Researcher: A lone tyrosine stands out at this site, the only aromatic residue among acidic, small polar and hydrophobic neighbours. The target is General odorant-binding protein 83a-like, from Neoptera, possibly a single domain of it.

The target sequence is: MARRQRGAMFTEALPLFVILVAVTHGGKNKPVFSDEIKEIIQTVHDECVAKTGVAEEDITNCENGIFKEDAKLKCYMFCLLEEASLVDDDDTVDYDMLVSLIPDEYYERTTKMIFACKHLDTPDKDRCQRAFEVHKCSYEKDPDLYFLF

The starting design, a 92-residue minibinder, is: DEIDKLEKILKELMEKLIKLLKENKDDDDDDEEEEIKFRLKRIEQYSKVLEKLRKSKNKRREFILLIFIKTFIDSVEKLIEFIERRRREREQ

How do they fit together?

Modeller: The structures are computed, and every outcome comes from comparing scores of predicted interfaces, with nothing measured. The binder's second helix runs past the target's Met97, Asp104 and that tyrosine, Tyr107, while its third covers the target's Ile37, Ile40 and Leu101. Each variant is compared with the baseline, the best design so far.

Researcher: What does Val49→Trp do in the binder's second helix?

Modeller: The variant is inferior by the score. Val49 rests against the target's Met97, and with tryptophan the binder cannot be placed reliably. The large indole may not fit a space that suits valine.

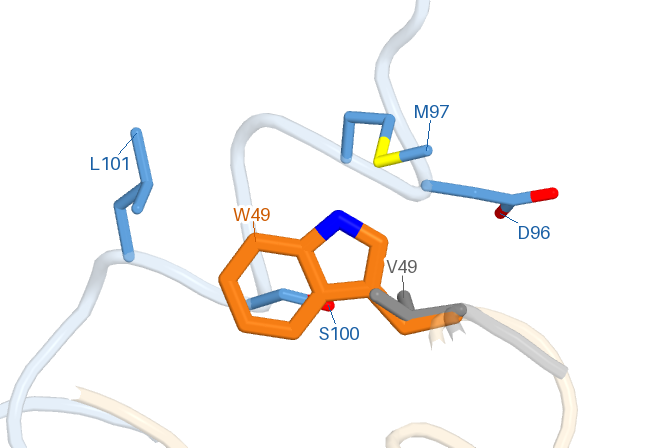
Val49→Trp, overlaid on the earlier pose near Met97 and Ser100, with the old side chain gray, the new one orange and target residues blue. The close-ups each come from a single predicted structure, whose polar contacts are dashed; the text counts only contacts that most of the models share.

Researcher: And Phe38→Lys with Lys52→Met, in the same helix?

Modeller: By the score, that pair is inferior. Phe38 lies against the target's Arg6, Asp104, Tyr107 and Glu108, while Lys52 forms salt bridges with its Asp94 and Asp96. The variant's placement is uncertain, and losing either the ring or the charge could be responsible.

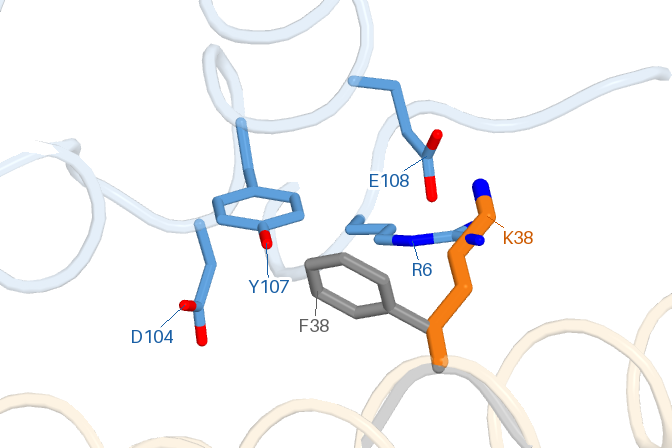
Phe38→Lys, overlaid on the earlier pose beside the target's Arg6, Asp104, Tyr107 and Glu108.

Researcher: What about Arg42→Lys, with Phe63→Trp and Phe68→Trp in the third helix?

Modeller: This comes out inferior by the score. Arg42 pairs with the target's Asp104, leans on Tyr107 and hydrogen-bonds to the backbone of Val99 and Ile102. The phenylalanines cover the target's Ile37, Ile40 and Leu101. No dependable pose emerges. Lysine offers fewer hydrogen bonds and tryptophans need more room, but the effects cannot be separated.

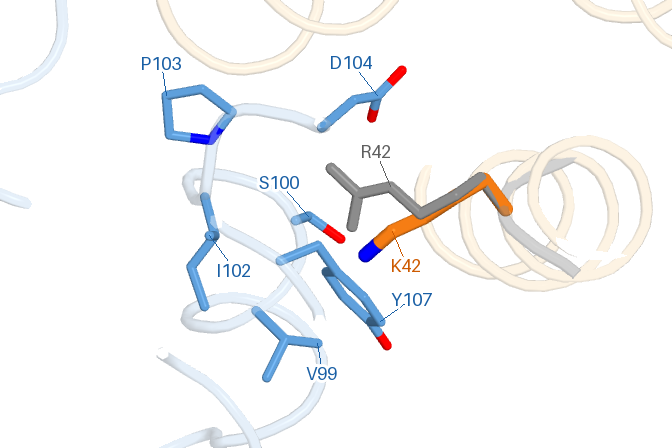
Arg42→Lys, overlaid on the earlier pose near the target's Val99, Ile102, Asp104 and Tyr107.

Researcher: How does Tyr46→Gln fare in the second helix?

Modeller: It is superior by the score and becomes the baseline. Tyr46 sits against the target's Ser100 and hydrogen-bonds to its backbone, whereas glutamine only grazes it. The binder shifts, its Lys52 gaining a salt bridge to the target's Asp88 while its Glu35 and Arg39 lose theirs to Arg6 and Asp104. Removing the ring may let the helix settle differently.

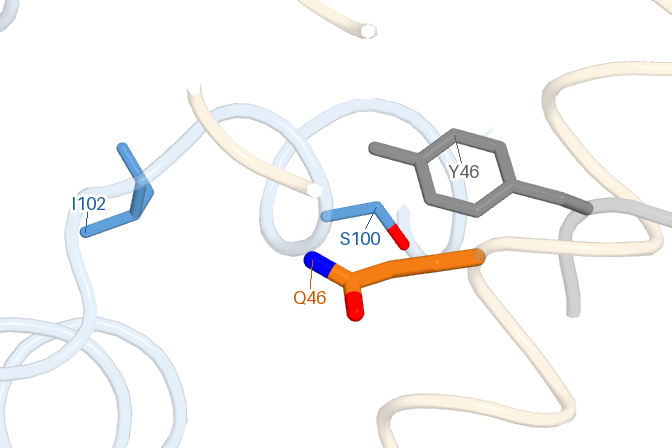
Tyr46→Gln beside the target's Ser100 and Ile102.

Researcher: What happens with Gln45→Arg, Lys52→Tyr and Asp74→Asn?

Modeller: The score rates that far inferior. In the baseline, Gln45 touches the target's Asp96, Lys52 pairs with its Asp88 and Asp94, and Asp74 sits near the like-charged Asp104. The variant has no trustworthy pose. Losing the lysine's salt bridges is a plausible cause, though that mutation is not isolated.

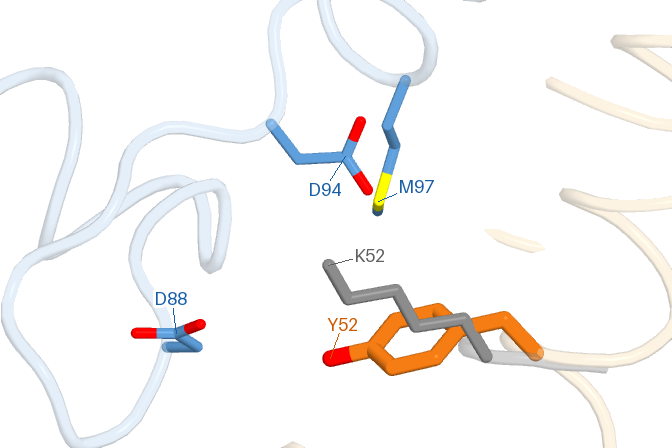
Lys52→Tyr near the target's Asp88, Asp94 and Met97.

Researcher: And Ile9→Gln in the first helix, with Arg61→Lys and Phe82→Trp in the third?

Modeller: Together they are superior by the score, and all carry forward. Arg61 has no stable contact in the baseline, while lysine meets the target's Ser85 and hydrogen-bonds to its Glu82 backbone. Binder positions 9 and 82 make no lasting contact before or after. The pose shifts, restoring the salt bridge from Arg39 to the target's Asp104. Lysine may fit better here, but no single mutation can take the credit.

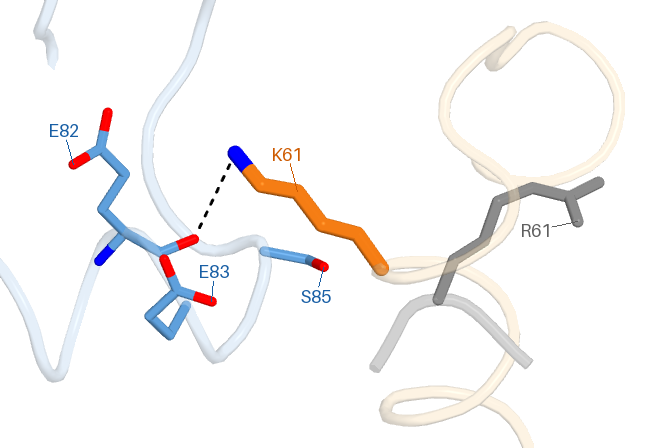
Arg61→Lys beside the target's Glu82, Glu83 and Ser85.

Researcher: What of Phe68→His with Ser75→Glu, both in the third helix?

Modeller: That variant is inferior by the score, and by a wide margin. Phe68 covers the target's Ile37, Ile40 and Leu101, but the more polar histidine keeps only Leu101. Where Ser75 brushes the target's Asp104, glutamate brings a like charge close. The binder shifts, probably through lost hydrophobic cover, repulsion or both.

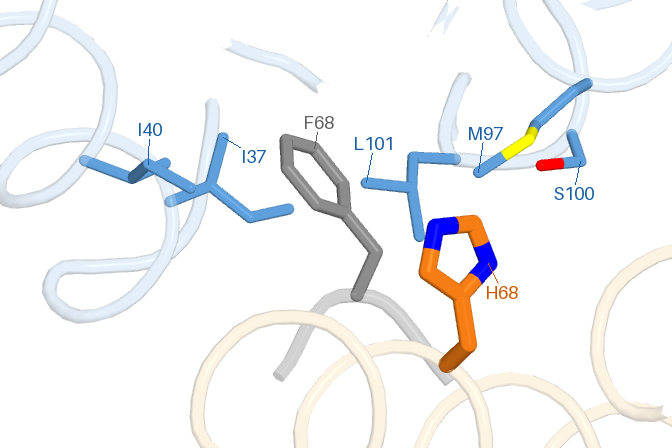
Phe68→His near the target's Ile37, Ile40 and Leu101.

Researcher: How about Leu79→Phe, further along that helix?

Modeller: It is about level by the score, so the baseline stays. Neither side chain holds a contact with the target. Elsewhere, Val49 loses the target's Met97 and Arg42 its hydrogen bond to Val99, at no apparent cost.

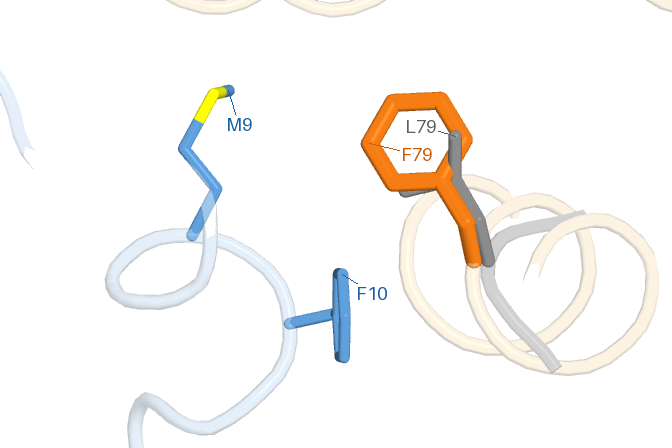
Leu79→Phe with the target's Met9 and Phe10.

Researcher: And Lys5→Glu in the first helix?

Modeller: The score is essentially unchanged, and the mutation is not kept. Neither residue engages the target, which probably explains why reversing the charge matters so little.

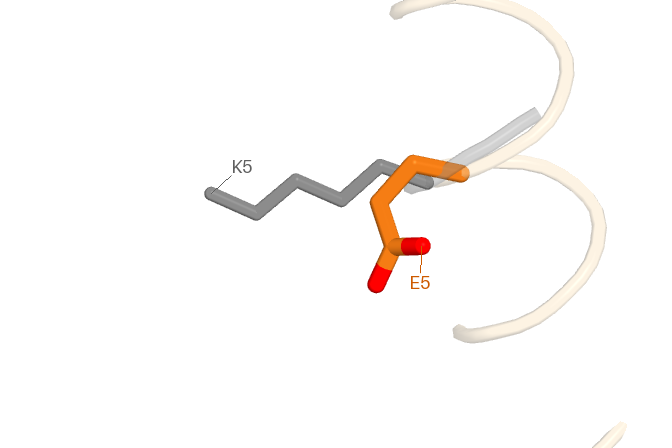
Lys5→Glu, with no target residue close enough to draw.

Researcher: What about Ile69→Val together with Leu79→Phe?

Modeller: This pair is superior by the score and forms the new baseline. Neither third-helix position has a persistent target contact, and Arg39 and Phe72 lose some contact with the target's Asp104, so the contacts do not explain the gain. Since Leu79→Phe alone is neutral, the smaller valine seems to matter, by itself or in combination.

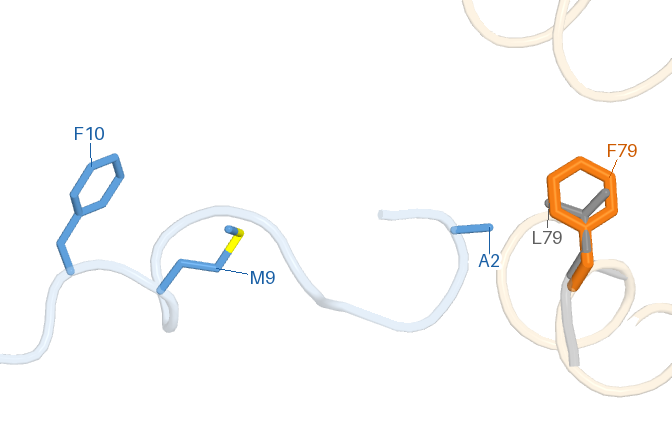
Leu79→Phe with the target's Ala2, Met9 and Phe10.

Researcher: How do Glu35→Asp, Leu65→Lys and Ile67→Leu do?

Modeller: They are markedly inferior by the score. Leu65 nestles against the target's Ser85, Met97 and Leu101; lysine adds a hydrogen bond to the Ser85 backbone but loses Leu101. Leu67 keeps the target's Glu36 and gives up Ile40. Position 35 makes no steady contact either way, and Arg39 loses its salt bridge. Poorer hydrophobic fit, with a charge beside that patch, is a likely explanation.

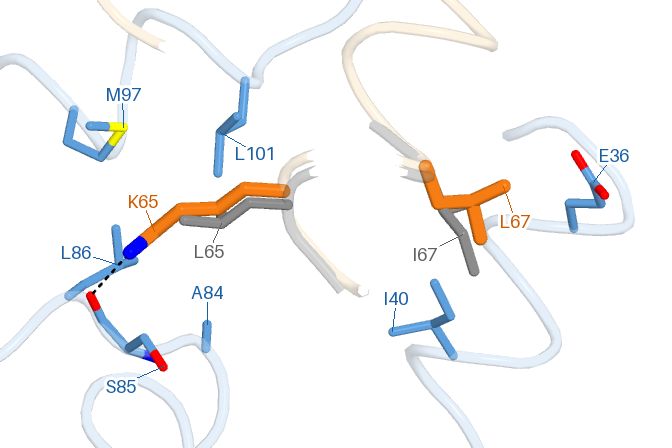
Leu65→Lys and Ile67→Leu near the target's Glu36, Ile40, Ser85, Met97 and Leu101.

Researcher: And Phe38→Gln, Arg60→Ile and Ile64→Leu?

Modeller: By the score, the variant is far inferior. In the baseline, Phe38 lies on the target's Asp104 and Tyr107, Arg60 pairs with its Glu47 and Glu83, and Ile64 meets its Ile40. The new pose is too uncertain to read, so the blame could fall on the lost ring, the lost charge or the altered branching.

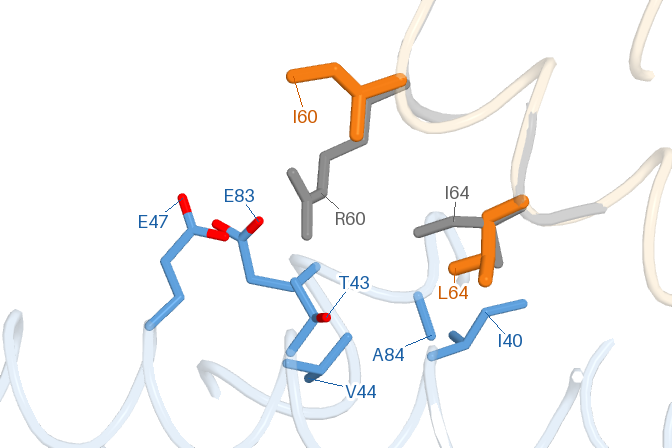
Ile64→Leu and Arg60→Ile, overlaid on the earlier pose near the target's Ile40, Glu47 and Glu83.

Researcher: What does Arg60→Lys with Lys78→Gln do in the third helix?

Modeller: The score puts it on a par with the baseline, which stays. Lysine gives up Arg60's salt bridges and only skims the target's Glu47, while position 78 has no firm contact in either form. Those bridges seem dispensable, at least while the positive charge remains.

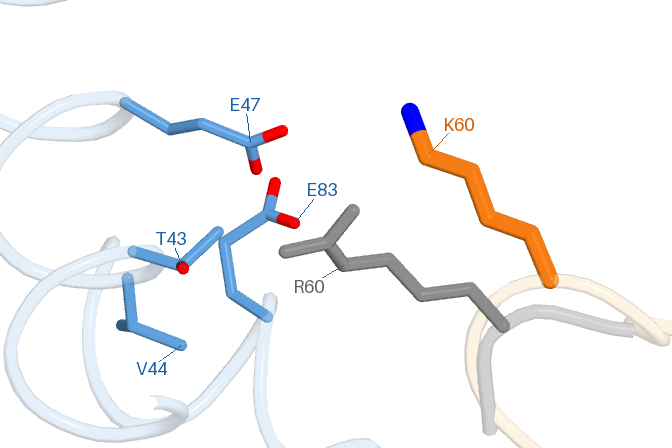
Arg60→Lys near the target's Glu47 and Glu83.

Researcher: And Arg39→Ile with Gln46→Thr in the second helix?

Modeller: That is much inferior by the score. Isoleucine cannot keep Arg39's salt bridge to the target's Asp104. Gln46 hydrogen-bonds to the target's Ser100 backbone in this baseline, and the shorter threonine loses touch. The pose shifts, and either loss could contribute, as could two beta-branched residues, which suit helices less well.

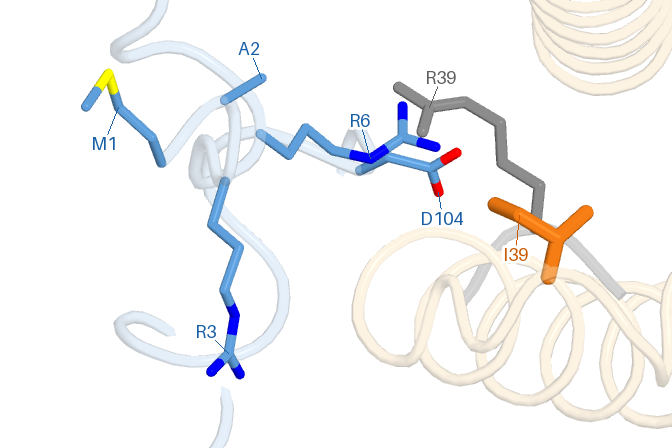
Arg39→Ile near the target's Arg6 and Asp104.

Researcher: What about Ile67→Val with Phe72→Arg in the third helix?

Modeller: The two designs are comparable by the score, so the baseline holds. Valine keeps the target's Glu36 and Ile40. Phe72 hardly reaches the target's Asp104, whereas arginine forms a salt bridge with it and hydrogen-bonds to the Ile102 backbone. The pose shifts, and the added bonds bring no net gain, perhaps because Arg39 and Arg42 already pair with that aspartate.

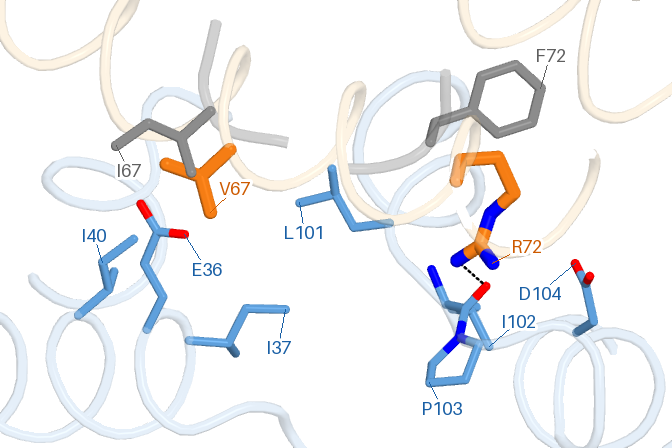
Ile67→Val and Phe72→Arg near the target's Glu36, Ile40, Ile102 and Asp104.

Researcher: And Arg42→Trp in the second helix?

Modeller: It is far inferior by the score. Arg42 hydrogen-bonds to the target's backbone at Val99, Ser100 and Ile102, pairs with Asp104 and rests on Tyr107. With tryptophan, no credible placement remains. A bulky, neutral ring presumably cannot replace arginine's charge and spread of hydrogen-bond donors.

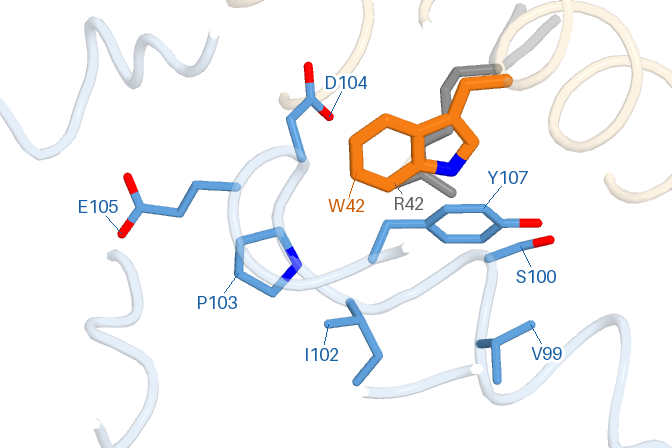
Arg42→Trp, overlaid on the earlier pose near the target's Val99, Ser100, Ile102, Asp104 and Tyr107.

Researcher: Which design comes out best overall?

Modeller: The one carrying Ile9→Gln, Tyr46→Gln, Arg61→Lys, Ile69→Val, Leu79→Phe and Phe82→Trp. It is far superior to the start by the score, and its interface is predicted with confidence.

Its sequence is: DEIDKLEKQLKELMEKLIKLLKENKDDDDDDEEEEIKFRLKRIEQQSKVLEKLRKSKNKRKEFILLIFVKTFIDSVEKFIEWIERRRREREQ

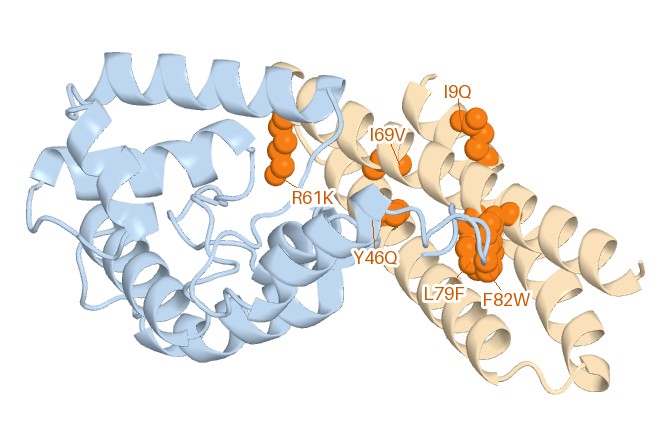
The whole final complex, with the target pale blue, the binder pale orange and side chains that differ from the start as orange spheres.

Researcher: So what does this target want from a binder?

Modeller: On the second helix, the predictions favor arginine at 42, reaching the target's Asp104 and nearby backbone, and a compact hydrophobic residue at 49 against its Met97. At 46, they prefer glutamine to tyrosine. With less certainty, because the mutations come in groups, they favor phenylalanine at 38 on the target's Tyr107, arginine at 39 by its Asp104 and lysine at 52 by its Asp88 and Asp94.

On the third helix, the evidence is also mostly grouped. It favors hydrophobic Ile64, Leu65 and Phe68, with isoleucine or valine at 67, over the target's Ile37, Ile40, Met97 and Leu101. Lysine at 61 suits the target's Ser85, and 60 accepts arginine or lysine. Valine at 69 with phenylalanine at 79 helps without steady target contact.

The predictions argue against tryptophan at 42 or 49 and, more tentatively, against polar residues on the hydrophobic patch or added negative charge near the target's Asp104.